Student: An aspartate sits on a helix in this site, among hydrophobic side chains and other acids. How does the nanobody meet it?

The target is a DinB family protein from Actinomycetota: MDRPRFVPMPLVGYPERIAAALWSLEDTRTRTLEGLDEVDPTWLDVVVPGSTNTIAGLLYHVAAIELDWLYSEILESDDYPSDIVALFPDDVRDDQGQLVRAAGEPVENHLGRLAVVRTHFLSRMREIDAGDFTRERSLESYDVTPEWVIHHLSQHEAEHRGQIGEIATRLGSS

The starting nanobody is: QVQLQESGGGLVQPGGSLRLSCAASGTTFIPKRTGWYRQAPGKERELVASIRGLFRIFYAESVEGRFTISRDNVKNTLYLQMNSLKPEDTAMYYCRDSSSDSWGQGTQVTVSS

Backbone model:
């Protein structure tokens, strides 16, 4: 019988350091999607007591943040593609600073948004060479490298996956 | 040709509130990096709050919890809600669009007992 293999699977077609970082990002997404297989679609818009976030709002936020970090910090550009921007009809946060809920959309829309942003992210990362991957961008309030951004995005998604899991547990424990 | 016009400044007592507006033409705030800066007399201009791209928000530590940045994409207007104002907030406030490196002419906020 084959033993389980816990080995990194660096993405093909990228410089070595980038390929390894993108594997971590993709592995994080795989775990998010596996967790969603256990989420009842009727739970997406439910607000649980003591929380202002919904599963749908968290998924919208994960996609939005990934797109933002790609353009501002990796590509150093504000020239977002209009067809991708169209997938985000709401701001991520309302006038009170809280995440919008992105309510009233089927699960397919949330998954599609994640997939479109990720496909675009991976495509644009093919333009980044090894030297640029570790070169600091000097922004108005901090310095950052694309390598750090990918690490951050993996952590960010994993943290929100934990929040989604907690909401799902509370709703499934009724 | 990007043009930014600030408004809403004025004289207010400590603890008071003001709401600043910045109307933009020749650009959109989505998806753009935009923000509020301020310059007190004898000091350098400093970042107060910004929206970065679609959704990320940064606040200077000195204003976090008291100020709220927001935007109305239909009106193409950036806002800064300033609550619990302190004399240290006295400054000329500027709106900036980072992608075009454009600045407004500023609006004065004076917090005086």
């Amino acid at each position: 019988m084959d033993r389980p293999r816990f080995v990194p699977m660096p993405l093909v077609g990228y410089p070595e350091r980038i390929a390894a970082a993108l594997w971590s990002l993709e592995d994080t997404r795989t775990r998010t999607l596996e967790g969603l297989d256990e989420v009842d679609p009727t739970w997406l818009d439910v607000v649980v007591p003591g929380s202002t976030n919904t599963i749908a709002g968290l998924l919208y936020h994960v996609a939005a943040i990934e797109l933002d970090w790609l353009y501002s910090e990796i590509l150093e550009s504000d020239d977002y593609p209009s067809d991708i921007v169209a997938l985000f009809p709401d701001d991520v946060r309302d006038d009170q600073g809280q995440l919008v809920r992105a309510a009233g959309e089927p699960v397919e829309n949330h998954l599609g948004r994640l997939a479109v942003v990720r496909t675009h992210f991976l495509s644009r990362m093919r333009e980044i060479d090894a030297g640029d991957f570790t070169r600091e961008r000097s922004l108005e309030s901090y310095d950052v490298t694309p390598e750090w951004v990918i690490h951050h995005l993996s952590q960010h998604e994993a943290e929100h996956r934990g929040q989604i899991g907690e909401i799902a547990t509370r709703l499934g424990s009724s | 040709q990007v043009q930014l016009q600030e408004s809403g400044g004025g004289l207010v007592q400590p603890g008071g509130s003001l709401r600043l507006s910045c109307a933009a033409s020749g650009t959109t705030f989505i998806p753009k990096r935009t923000g509020w800066y301020r310059q007190a007399p004898g000091k350098e201009r400093e970042l107060v709050a910004s929206i970065r791209g679609l959704f990320r928000i940064f606040y200077a530590e000195s204003v976090e919890g008291r100020f709220t940045i927001s935007r109305d994409n239909v009106k193409n207007t950036l806002y800064l809600q300033m609550n619990s104002l302190k004399p240290e907030d006295t400054a000329m406030y500027y709106c900036r669009d980072s992608s075009s490196d454009s600045w407004g002419q500023g609006t004065q906020v004076t917090v005086s007992s």

Tutor: That is target D68, numbering each chain sequentially rather than by an antibody scheme. Binder residues L54, F55 and R56, in the CDR2 loop, hydrogen-bond to it through their backbone. Every structure and change in binding here is computed, not measured. Each design adds mutations to the parent, the best nanobody so far.

Student: What does R52D+I57Q do?

Tutor: Predicted affinity decreases. In the parent's CDR2, R52 hydrogen-bonds to target S141 and I57 rests against target R93. The mutant has no reliable pose, but an added acid may be repelled by this acidic site.

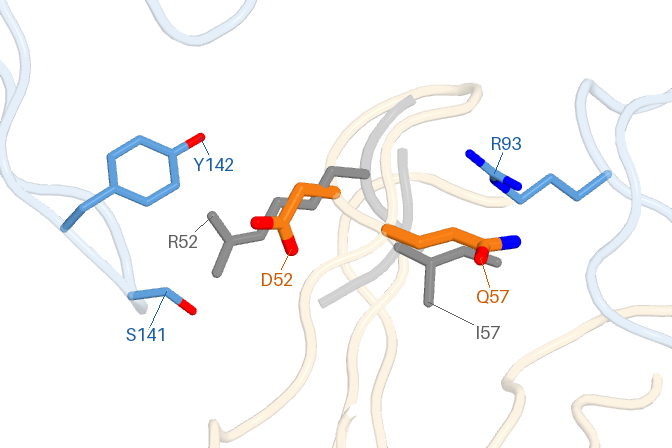
R52D+I57Q near target R93, S141 and Y142, with old side chains gray, new ones orange and target residues blue. Dashes in these pictures mark polar contacts in a single prediction; the description keeps to bonds found in a majority of the models.

Student: And R33N+R56M?

Tutor: Predicted affinity is about unchanged, so the parent stays. Binder position 33, in CDR1, loses its salt bridge to target D78. M56 gives up arginine's bridges to target D68 and E73, but keeps the backbone bond and lies against target D68 and W69. That, with new packing between binder Y37 and target E140, may cushion the losses.

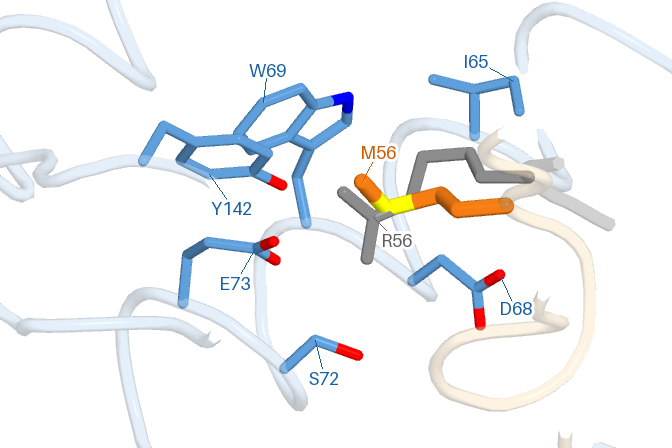
R56M beside target D68, W69 and E73.

Student: How about G53N+S99Y?

Tutor: The predicted effect is negative. Binder G53 in CDR2 only grazes target D68, S72 and Y80, as S99 in CDR3 does target D78. Larger side chains might crowd the interface, though no dependable pose shows this.

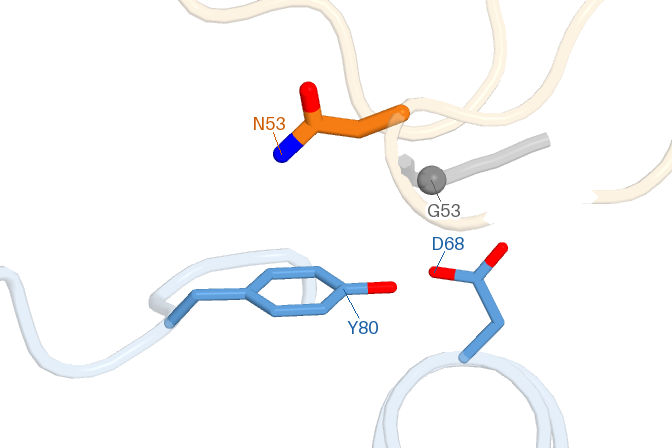
G53N laid onto the parent's pose, near target D68 and Y80.

Student: What happens with L54D alone?

Tutor: It decreases predicted affinity. The binder's leucine lies against target Y80 and F88. The mutant's placement is uncertain, but aspartate probably sacrifices that hydrophobic contact while bringing negative charge near target D68.

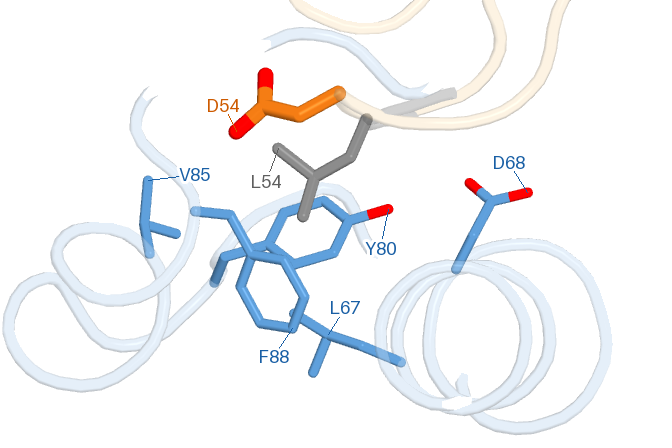
L54D among target D68, Y80 and F88.

Student: And R56N+F58R, both in CDR2?

Tutor: Their predicted effect is negative. Binder R56 stretches along target I65, D68 and W69, while F58 has no stable contact. Asparagine may cover that surface less well than arginine or methionine, but without a trustworthy pose, either mutation could be responsible.

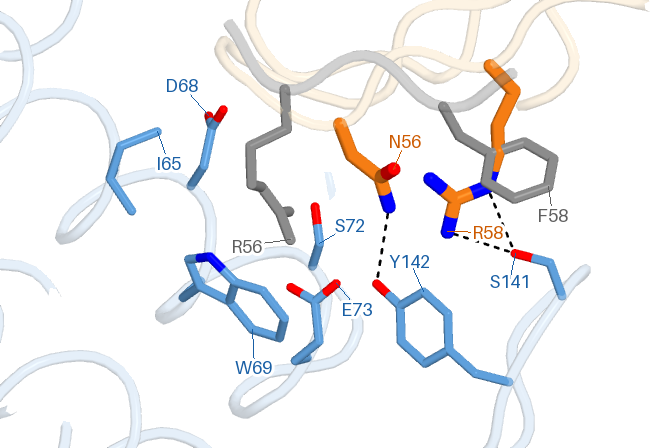
R56N+F58R with target D68, W69, E73 and S141.

Student: What about P31V+F58W?

Tutor: Predicted affinity increases, and this becomes the parent. In CDR1, V31 keeps proline's contact with target Y80 and adds target V85, a good match for a small hydrophobic side chain. Binder W58 merely brushes target S141.

The nanobody also shifts. Its I30 reaches target V85, and its R19 and R33 form salt bridges to target D95 and E140, respectively. Binder Y37 loses its hydrogen bond to target E140, and F55 leaves target A64 and F88. Neither mutation can be credited separately.

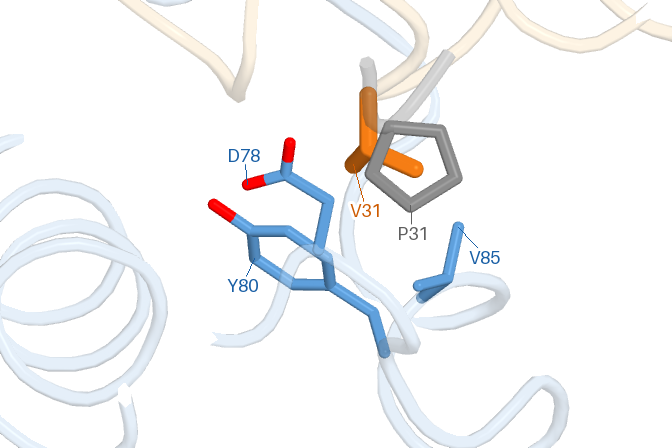
P31V beside target D78, Y80 and V85.

Student: How does L54H+W58S fare?

Tutor: Predicted affinity decreases sharply. In this parent, L54 nestles against target A64 and F88, with backbone bonds to target D68 and V92. Polar histidine may suit that spot poorly, although the mutant cannot be placed reliably and losing binder W58 may also matter.

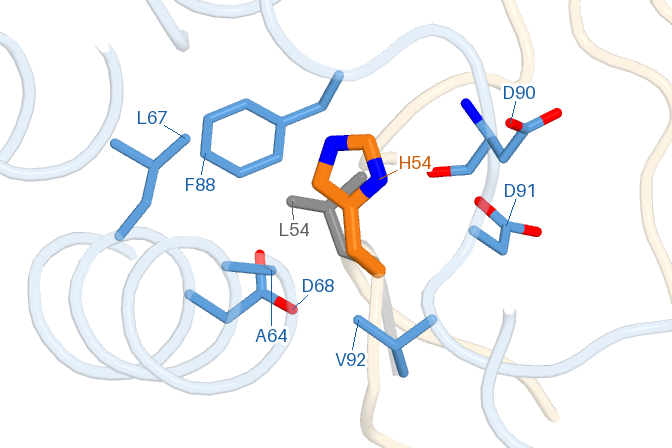
L54H among target A64, D68, F88 and V92.

Student: And L54N+R56H?

Tutor: The predicted effect is strongly negative. Besides the leucine, this replaces binder R56, which now pairs with target E73 and hydrogen-bonds to target Y142. No clear pose emerges, but asparagine is polar and histidine is shorter than arginine and mostly uncharged, so both positions plausibly suffer.

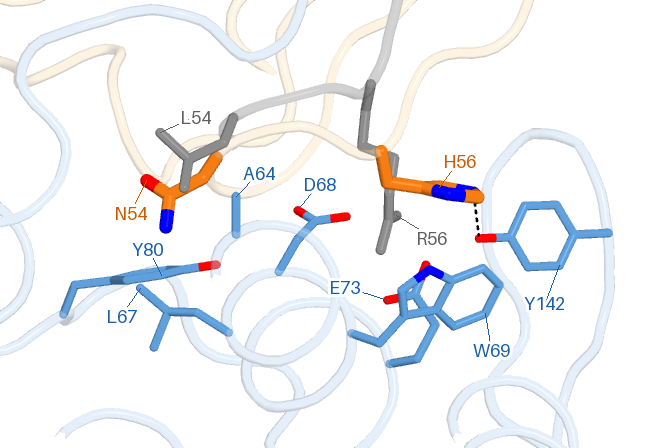
L54N+R56H near target A64, D68, E73 and Y142.

Student: What do the two lysines of I51K+G53K do?

Tutor: They greatly decrease predicted affinity. Binder I51 and G53 both skim target D91, and G53 also skims target D68 and Y80. Despite the nearby acids, CDR2 may lack room for lysines or lose its shape; there is no firm pose to check.

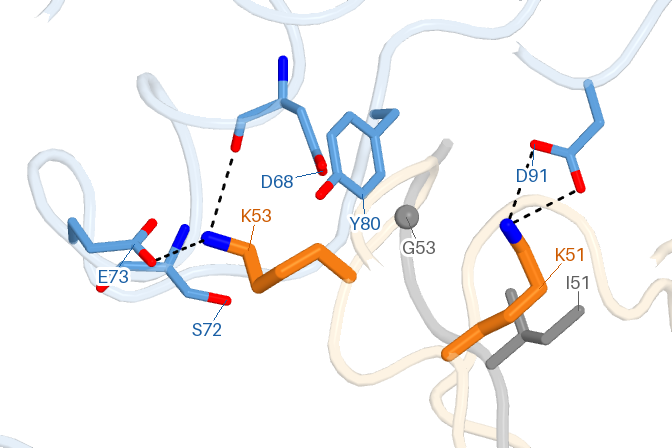
I51K+G53K with target D68, Y80 and D91.

Student: What comes of F55T+R56G?

Tutor: A large increase in predicted affinity makes this the parent. Binder F55 lies against target I65, D68, W69 and V92. T55 fits against target A64, I65, D68 and V92, keeps the backbone bond to D68 and adds another hydrogen bond to it. Threonine's hydroxyl and methyl seem suited to an acid with hydrophobic neighbours.

Meanwhile, G56 loses arginine's links to target E73 and Y142, binder R52 loses a salt bridge to target E140, and binder L54 stops packing against target D68.

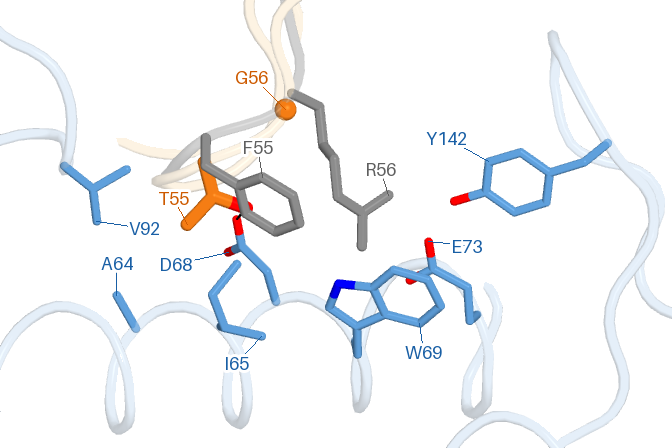
F55T+R56G near target A64, I65, D68, E73 and V92.

Student: What if G56R puts the arginine back?

Tutor: The predicted effect is positive, and the mutation is carried forward. Where glycine hardly reaches target D68, arginine lies on target W69 and regains the bonds to E73 and Y142. This parent differs from the P31V+F58W design only by F55T, so the threonine accounts for the preceding gain.

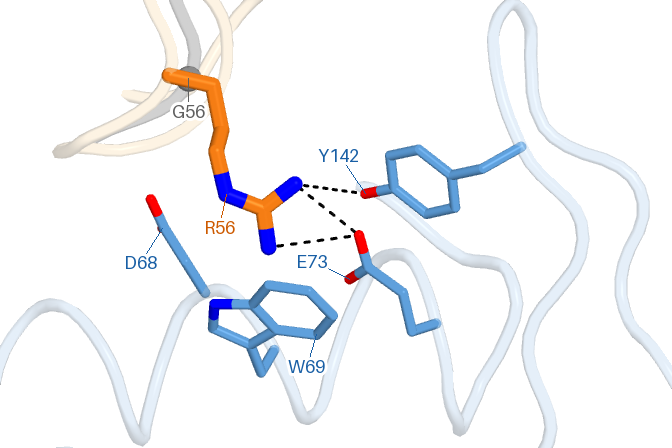
G56R beside target W69, E73 and Y142.

Student: And K32S+S98V?

Tutor: Predicted affinity decreases. K32, in CDR1, has only a glancing contact with target D78, which serine loses. Position 98, in CDR3, has no stable contact either way. The contacts explain little, though lysine may offer longer-range attraction.

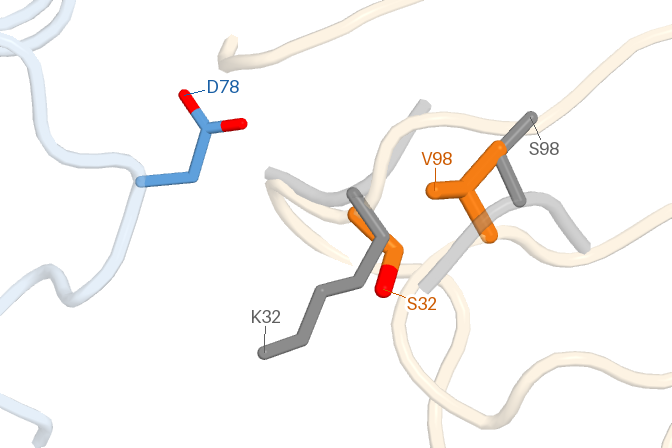
K32S+S98V with target D78.

Student: How does T55F+R96A compare?

Tutor: Its predicted effect is large and negative. Phenylalanine lacks the hydroxyl that binder T55 offers target D68, while R96 in CDR3 has no consistent contact in the parent. With no credible pose, I suspect position 55 but cannot exclude R96A.

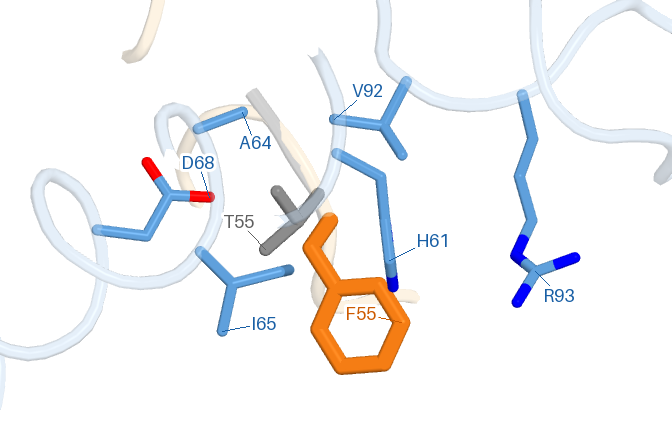
T55F among target A64, I65, D68 and V92.

Student: What about L54R+T55F?

Tutor: Predicted affinity decreases steeply. R54 lies against target Y80 and V85 instead of A64 and F88, losing the backbone bond to V92. F55 finds hydrophobic contacts but lacks threonine's extra bond to target D68. As the nanobody shifts, its I30 and V31 leave target V85, and its R19 leaves target D95. New contacts from binder R52 and R56 apparently do not compensate.

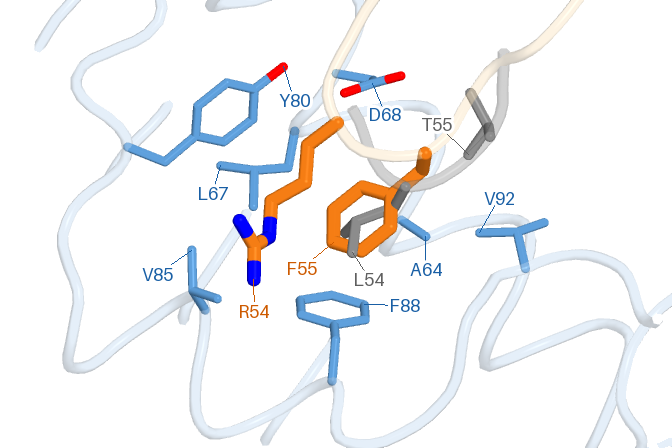
L54R+T55F near target D68, Y80, V85 and F88.

Student: And S98V by itself?

Tutor: The predicted effect is roughly neutral, and the parent stays. Neither side chain engages the target steadily. This points to K32S as the likely cause of the loss with K32S+S98V.

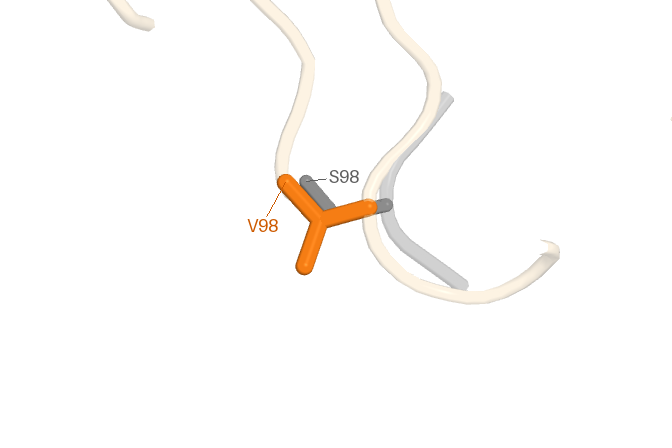
S98V, with no target residue close enough to draw.

Student: What does R33N+T55F give?

Tutor: A large decrease in predicted affinity. It removes the binder side chains that form a salt bridge with target E140 and a hydrogen bond with target D68. The new pose is unresolved, but every design that restores F55 fares much worse, consistent with threonine mattering.

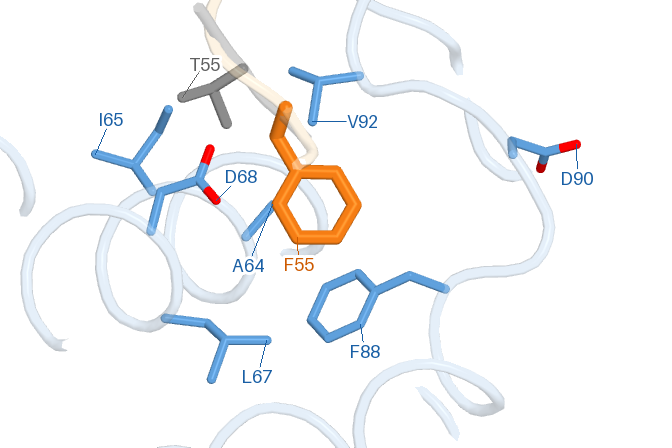
T55F beside target A64, D68, F88 and V92.

Student: Which design is best overall?

Tutor: P31V+F55T+F58W, whose predicted affinity is far above the starting nanobody's and whose interface is modelled with confidence.

Its sequence is: QVQLQESGGGLVQPGGSLRLSCAASGTTFIVKRTGWYRQAPGKERELVASIRGLTRIWYAESVEGRFTISRDNVKNTLYLQMNSLKPEDTAMYYCRDSSSDSWGQGTQVTVSS

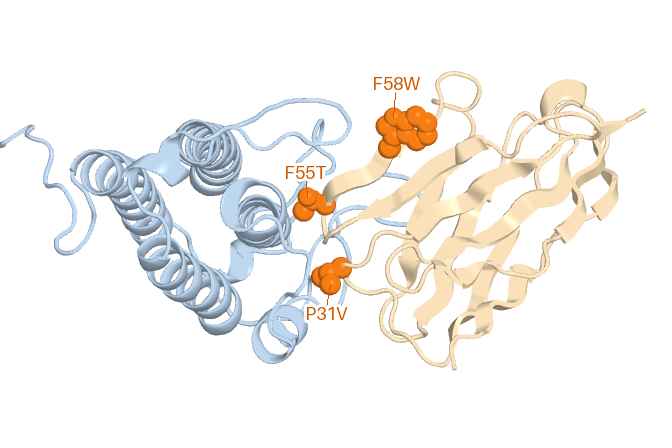
The whole complex, target pale blue and binder pale orange, with the side chains of P31V+F55T+F58W as orange spheres.

Student: So what does this target want from a binder?

Tutor: The predictions favor a CDR2 backbone that grips target D68, with hydrophobic leucine at binder position 54 and small, hydrogen-bonding threonine at 55. Arginine at 56 helps by reaching target W69, E73 and Y142, though it is not indispensable. Binder I30 and V31 cover the hydrophobic patch at target Y80 and V85. Around this core, binder R19, R33, R52 and R71 pair with target D95, E140, E73 and D91, respectively, and binder K32 seems worth keeping.

The predictions disfavor polar or charged residues at binder position 54 and phenylalanine at 55. Less certainly, since those mutations come in pairs, they also argue against an acid at 52 or replacing the glycine at 53.